Engineer: What surface of the target does the binder cover?

Analyst: The site combines one face of a helix with nearby strands and loops, on a bacterial large polyvalent protein associated domain-containing protein, possibly just one domain of it. Every structure here, and every gain, loss or lack of change, is a computed estimate rather than a measurement.

Engineer: The target sequence is: MAKQARVKVLHEVPKEYGKDSWVLCFQYVRYEYTDDTEQEGYRFIWRRPNGNMQGARGQARIPSVSKMLELVSMAMAEGWGDRNGDPSGHEDGGTQ

The starting 79-residue minibinder is: MSAEEEFEAFFSSPEGRKYSPENRKRAYTLYLGAMMEILRQQGVSDDPAELRRLAEEEVRRNPAGMRKQLRQLFAGLEQ

Predicted structure:
Amino acid sequence: MAKQARVKVLHEVPKEYGKDSWVLCFQYVRYEYTDDTEQEGYRFIWRRPNGNMQGARGQARIPSVSKMLELVSMAMAEGWGDRNGDPSGHEDGGTQ
Amino acid sequence: MSAEEEFEAFFSSPEGRKYSPENRKRAYTLYLGAMMEILRQQGVSDDPAELRRLAEEEVRRNPAGMRKQLRQLFAGLEQ
Repeated sequence: MAKQARVKVLHEVPKEYGKDSWVLCFQYVRYEYTDDTEQEGYRFIWRRPNGNMQGARGQARIPSVSKMLELVSMAMAEGWGDRNGDPSGHEDGGTQ
Repeated sequence: MSAEEEFEAFFSSPEGRKYSPENRKRAYTLYLGAMMEILRQQGVSDDPAELRRLAEEEVRRNPAGMRKQLRQLFAGLEQ
């Protein structure tokens, strides 16, 4: 994709960060492109010790399967999972 | 057997039957979504349909691995 995008974080786990540490996050996000198109999906991204997201172009190294599953489990507990990574207004999901 | 059928076989077992149908679907959706994003970040494809096919192929290749990972997901949810 050659277009530039803003990324809006719609949902994120974990909800709390360790103080002064790198934190791997699992997010549901909206990419808003300069041509006024958009798409939504899931991603993994690191947050730096100061809380700022690491500005990598989606190249987040995941240290273990166990960590990936921990984050997915938190997302499921938060009621995510009504989407397959394809943003849509026709989903009935969102109830708990 | 398809990936969805492998997934459903776990939930038909005595262990898996205790989870609600709503939570089964959410677990599958999130599990596949996370796998698809990992594949996308690795540069395998940018096509969502291809990413889904590849993620489902991994489930078919290693259903025991999927079952272990599902147990981990639901253990976290039961807390």

Substitutions are always in the binder, and each variant is compared with the baseline, the best design so far. What happens with Gly33Ala in helix 2 and Gly76Leu in helix 4?

Analyst: Neither glycine has known contacts, since the starting binder cannot be placed reliably. The variant comes out far ahead in the prediction and becomes the baseline. Ala33 rests on target Tyr42, and Leu76 on target Leu69. Replacing flexible glycines probably steadies both helices while adding nonpolar surface.

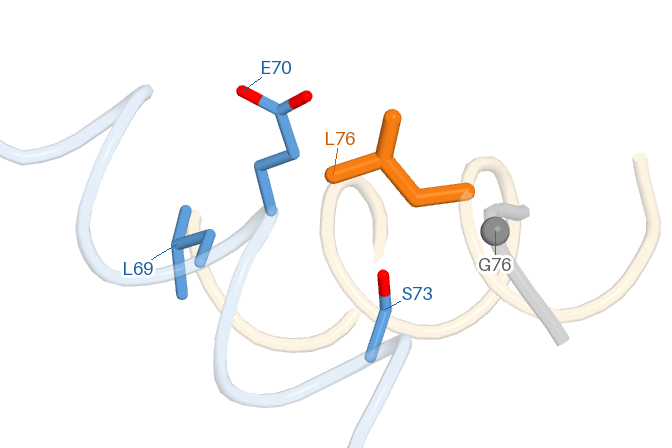
Gly76Leu near target Leu69, Glu70 and Ser73, with the old side chain gray, the new one orange and target residues blue. Only one of the repeated predictions is pictured each time, with dashes for its possible hydrogen bonds; a bond that most other predictions lack is treated as absent in the text.

Engineer: What about Arg26Tyr, Ala33Lys and Arg40Lys, all in helix 2?

Analyst: Arg26 lies along target Met76 and the Gly79 to Asp82 loop, forming a salt bridge with Asp82. Ala33 touches target Tyr42, and Arg40 grazes target Gly58. The calculation strongly disfavors this variant, and no dependable pose remains. Losing the charge pair or crowding Tyr42 with lysine could explain it.

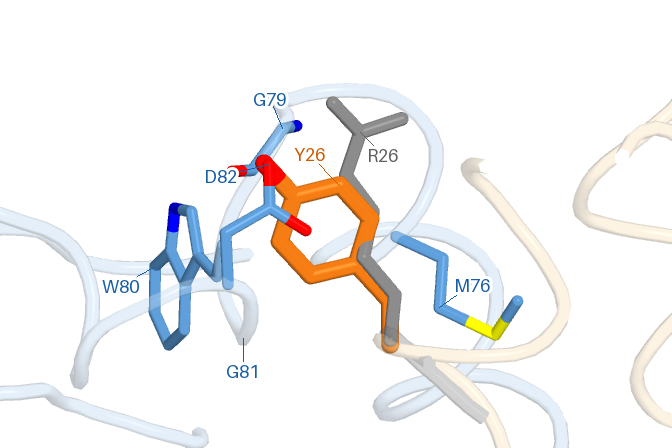
Arg26Tyr on the baseline's pose, beside target Met76, Trp80 and Asp82.

Engineer: And Ala34Leu in helix 2 with Gln72Lys in helix 4?

Analyst: Ala34 meets target Phe44 and Met68, while Gln72 leans on target Leu69. The pair comes out far behind in the prediction, with uncertain placement. A charge beside Leu69 may be unwelcome, but the two effects cannot be separated.

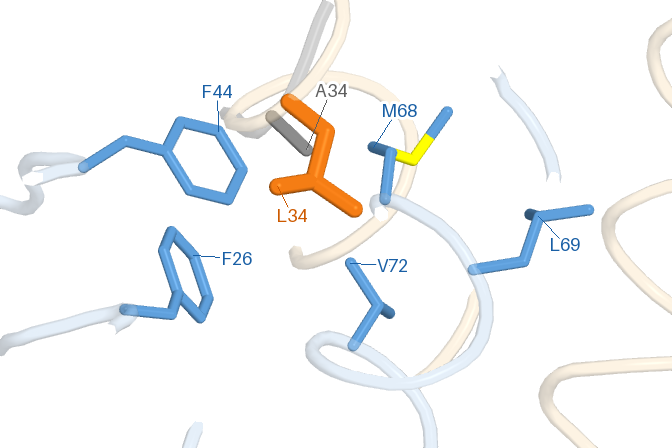
Ala34Leu on the baseline's pose, near target Phe44, Met68, Leu69 and Val72.

Engineer: Suppose Ala34Leu is paired with Glu22Arg instead.

Analyst: Glu22, in helix 2, only brushes target Asp82, and Ala34 sits against target Phe44 and Met68. This too is heavily disfavored by the calculation and has no clear pose. Arginine might seem to suit an aspartate, so the contacts offer little explanation. The shared leucine is suspect, but neither variant isolates it.

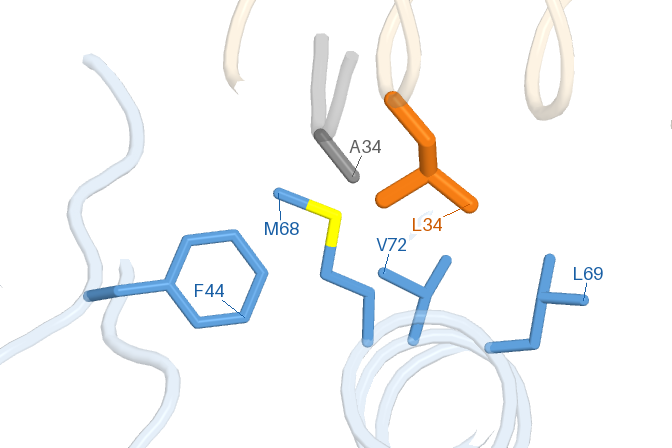
Ala34Leu with target Phe44, Met68, Leu69 and Val72.

Engineer: How do Leu30Phe and Tyr31Asn fare in helix 2?

Analyst: Leu30 nestles among target Tyr42, Ala75, Met76, Trp80 and Gly81, and Tyr31 touches target Leu69. In the prediction the variant comes out far behind, without a settled position. Phenylalanine may fit that hollow poorly, while asparagine offers less nonpolar surface and is a weak helix former.

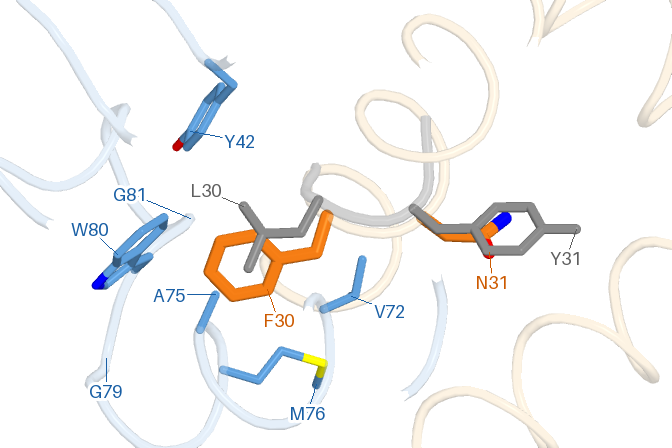
Leu30Phe and Tyr31Asn on the baseline's pose, near target Tyr42, Met76 and Trp80.

Engineer: What of Leu30Lys, Ile38Val and Gln72Leu?

Analyst: Leu30 fills that hollow, Ile38 in helix 2 contacts target Ile62 and Met68, and Gln72 meets target Leu69. The calculation disfavors the combination by a wide margin and cannot place it with confidence. Burying lysine's charge among nonpolar groups is a plausible cost, and the shorter valine may leave a gap.

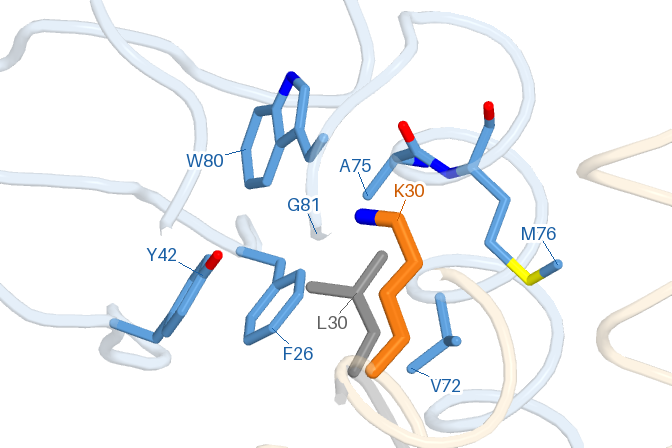
Leu30Lys on the baseline's pose, among target Phe26, Tyr42, Met76 and Trp80.

Engineer: How about Arg26Ile with Tyr31Phe?

Analyst: Arg26 supplies the salt bridge to target Asp82, and Tyr31 rests on target Leu69. The variant comes out well behind in the prediction, its pose unresolved. Phenylalanine keeps the ring, so I suspect isoleucine more, since it lacks arginine's reach and charge.

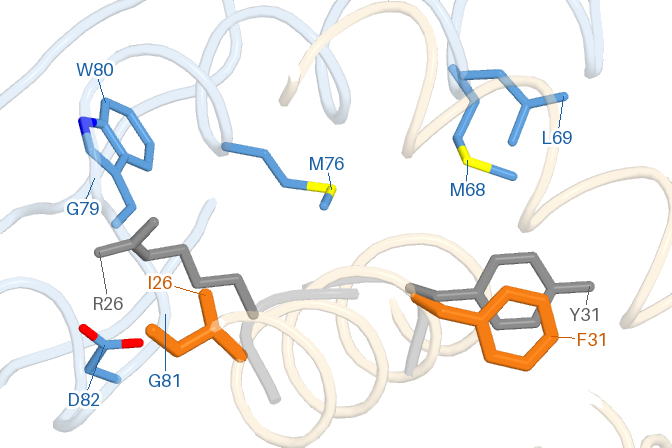
Arg26Ile and Tyr31Phe on the baseline's pose, near target Leu69, Met76, Trp80 and Asp82.

Engineer: What do Glu15Ser, Glu37Arg and Asn62His do?

Analyst: Glu15 and Asn62 are in binder loops, with no lasting target contact. Glu37, in helix 2, lies against target Arg43 and Phe44 and hydrogen-bonds to the Phe44 backbone. The set is strongly disfavored by the calculation, with no reliable pose. Arginine cannot accept that hydrogen bond and would bring a like charge near Arg43, which may be the trouble.

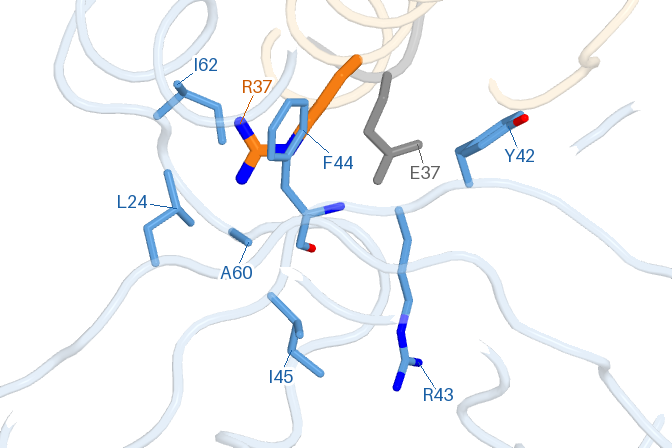
Glu37Arg on the baseline's pose, near target Tyr42, Arg43 and Phe44.

Engineer: And Ala34Arg with Glu37Gln?

Analyst: Both original residues touch target Phe44, with Ala34 also meeting target Met68 and Glu37 target Arg43. The prediction has this pair coming out far behind, and its placement is unclear. Glutamine can still hydrogen-bond but drops the negative charge, while arginine probably suits the nonpolar patch poorly.

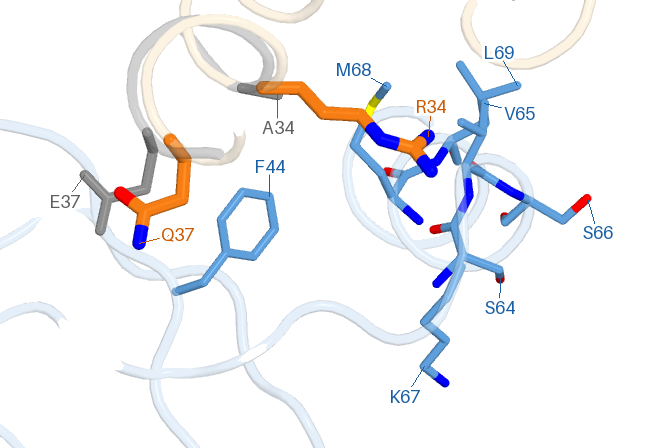
Glu37Gln and Ala34Arg on the baseline's pose, near target Phe44, Val65, Met68 and Leu69.

Engineer: What follows from Lys25Arg and Tyr31Glu?

Analyst: Lys25, in helix 2, touches target Asp82 and hydrogen-bonds to its backbone, while Tyr31 contacts target Leu69. The calculation heavily disfavors the variant, leaving no trustworthy pose. Arginine preserves the positive charge, so swapping a ring for an acid beside leucine seems the likelier cost.

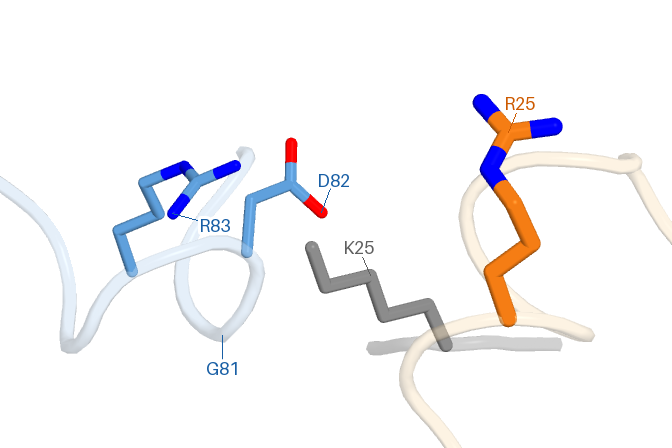
Lys25Arg on the baseline's pose, beside target Gly81, Asp82 and Arg83.

Engineer: Take Leu30Phe with Leu73Lys.

Analyst: Leu30 occupies the hollow by target Trp80, and Leu73, in helix 4, spans target Leu69, Val72, Ser73 and Met76. This comes out far behind in the prediction, with no firm placement. Lysine would put a charge on a largely nonpolar helix face, perhaps adding to a poor fit of phenylalanine.

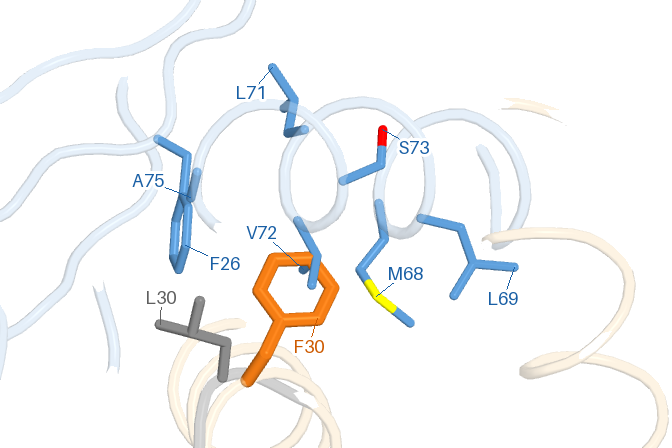
Leu30Phe on the baseline's pose, with target Phe26, Val72 and Ala75.

Engineer: And Leu30Phe with Arg40Gln?

Analyst: Leu30 sits in the same hollow, while Arg40 just skims target Gly58. The variant is strongly disfavored by the calculation, though it keeps a pose. Gln40 still skims Gly58. Phe30 retains target Tyr42, Met76 and Trp80 and gains Phe26, but loses Ala75 and Gly81. Binder Arg26 trades its Asp82 salt bridge for a hydrogen bond to the Trp80 backbone, and binder Lys25 loses Asp82 entirely. The ring may be shifting how the binder meets that loop.

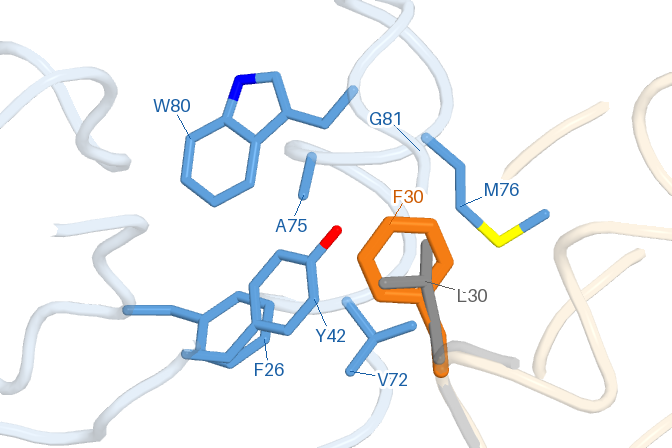
Leu30Phe among target Phe26, Tyr42, Met76 and Trp80.

Engineer: What about Arg26Gly and Leu76Lys?

Analyst: Arg26 runs along the target loop ending at Asp82, and Leu76 covers target Leu69. Together the substitutions come out far behind in the prediction, and the pose becomes uncertain. Glycine removes the side chain and probably loosens helix 2, while lysine gives up a nonpolar contact.

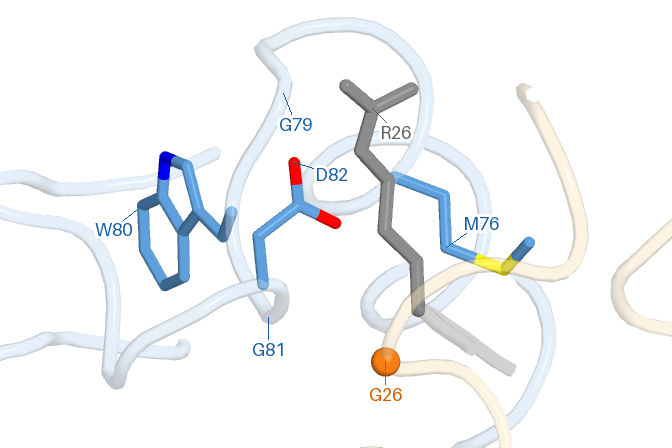
Arg26Gly on the baseline's pose, beside target Met76, Trp80 and Asp82.

Engineer: How do Ile38Leu and Gln41Phe fare in helix 2?

Analyst: Ile38 contacts target Ile62 and Met68. Gln41 touches target Gln59 and Ala60, hydrogen-bonding to the Ala60 backbone. The calculation favors this variant, which becomes the baseline. Leu38 keeps both partners, and Phe41 lies against target Ala60 and Arg61. Gln41's hydrogen bond goes, as do those from binder Lys25 and Glu37 to the target backbone. Added nonpolar surface and leucine's helix preference may outweigh those losses.

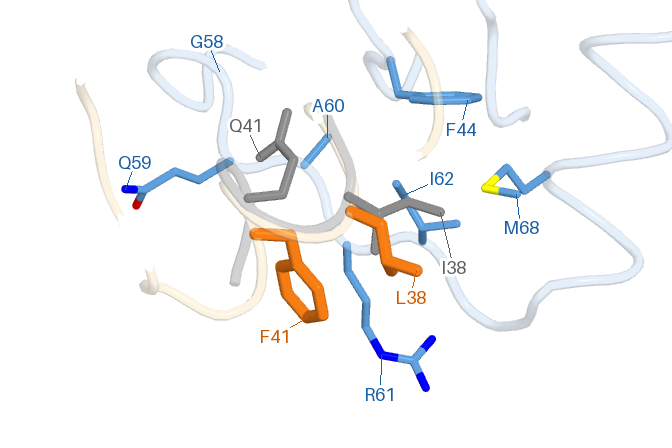
Gln41Phe and Ile38Leu near target Ala60, Arg61, Ile62 and Met68.

Engineer: What happens with Ala34Leu, Val44Phe and Gln69His?

Analyst: Ala34 touches target Phe44 and Met68, Val44 is in a binder loop without a steady partner, and Gln69 in helix 4 meets target Val65 and Leu69. The variant comes out ahead in the prediction and is the new baseline. Leu34 extends to target Leu69 and Val72, His69 keeps the same partners, and the binder's new Phe44 makes no consistent contact.

Elsewhere, binder Leu30 gains target Val72, binder Phe41 reaches target Phe44, and Glu37's hydrogen bond returns. Binder Tyr31, Leu38 and Arg40 lose target Leu69, Ile62 and Gly58, respectively. Leucine plausibly fills the patch better than alanine. Its earlier appearances had different companions and a different baseline, so its value may depend on context.

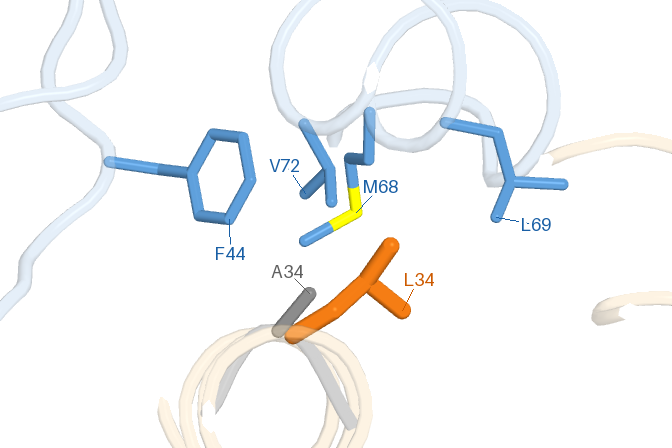
Ala34Leu against target Phe44, Met68, Leu69 and Val72.

Engineer: What of Glu6Ile, Lys68Ala and Leu76Ser?

Analyst: Glu6 in helix 1 and Lys68 in helix 4 have no persistent target contact, whereas Leu76 now touches target Leu69 and Glu70. The calculation disfavors the set by a large margin, with no dependable pose. Small, polar serine probably cannot replace leucine's packing, though the other substitutions could affect the binder's fold.

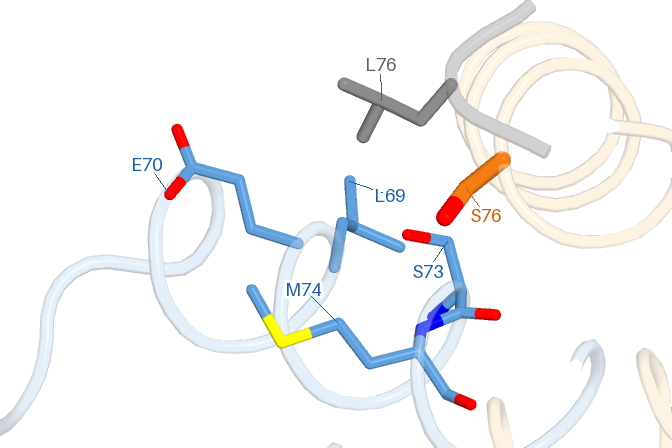
Leu76Ser on the baseline's pose, near target Leu69, Glu70 and Ser73.

Engineer: And Ala27Gly with Glu37Lys?

Analyst: Ala27, in helix 2, touches target Met76, while Glu37 sits by target Arg43 and hydrogen-bonds to the target's Phe44 backbone. This pair comes out far behind in the prediction and cannot be placed reliably. Glycine may weaken the helix, and lysine, like arginine before it, reverses the charge beside Arg43.

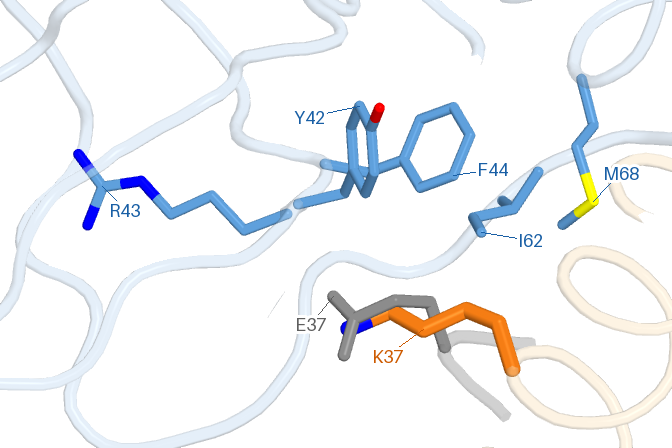
Glu37Lys near target Tyr42, Arg43 and Phe44.

Engineer: How about Asn23Gln and Phe41Lys?

Analyst: Asn23, in helix 2, contacts target Met76. Phe41 is now surrounded by target Phe44, Trp46, Ala56, Ala60, Ile62 and Pro63. The variant is heavily disfavored by the calculation, and its pose is unresolved. Putting a charge in that nonpolar pocket seems more damaging than lengthening an amide.

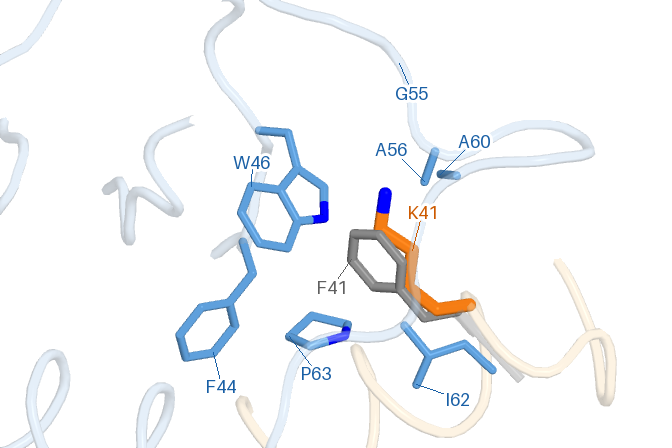
Phe41Lys on the baseline's pose, among target Phe44, Trp46, Ile62 and Pro63.

Engineer: Which design is best overall?

Analyst: The one carrying Gly33Ala, Ala34Leu, Ile38Leu, Gln41Phe, Val44Phe, Gln69His and Gly76Leu. It comes out far ahead of the start in the prediction, with a confidently modelled interface, although real binding is unknown.

Its sequence is: MSAEEEFEAFFSSPEGRKYSPENRKRAYTLYLALMMELLRFQGFSDDPAELRRLAEEEVRRNPAGMRKHLRQLFALLEQ

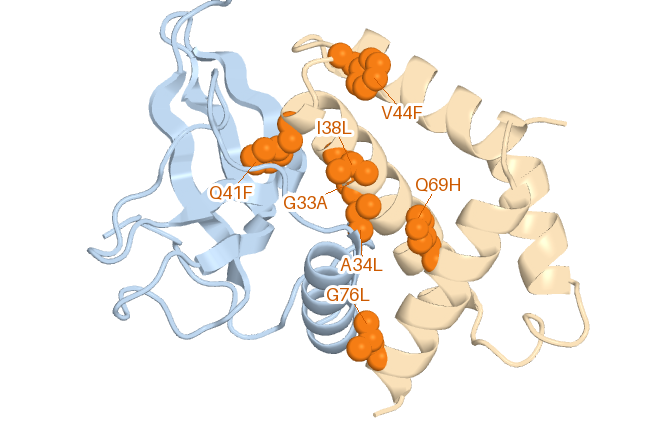
The final complex, with the target pale blue, the binder pale orange and side chains that differ from the start as orange spheres.

Engineer: So what does this target want from a binder?

Analyst: The predictions favor a mostly nonpolar face built from two helices. On binder helix 2, that means leucine at 30 near target Met76 and Trp80, small alanine at 33 against Tyr42, leucines at 34 and 38 over Met68, and phenylalanine at 41 in the pocket by Phe44 and Trp46. On binder helix 4, leucines at 73, 76 and 77 cover the target helix from Leu69 to Ala77.

They also favor keeping binder Glu37 for the target's Phe44 backbone, and binder Arg26 along the target's Trp80 loop, even though its salt bridge is absent from the final model. They disfavor variants with charges on the nonpolar face, a positive residue at 37, phenylalanine at 30 or glycines in the contacting helices. Since substitutions always come in groups, each single-position preference remains an inference.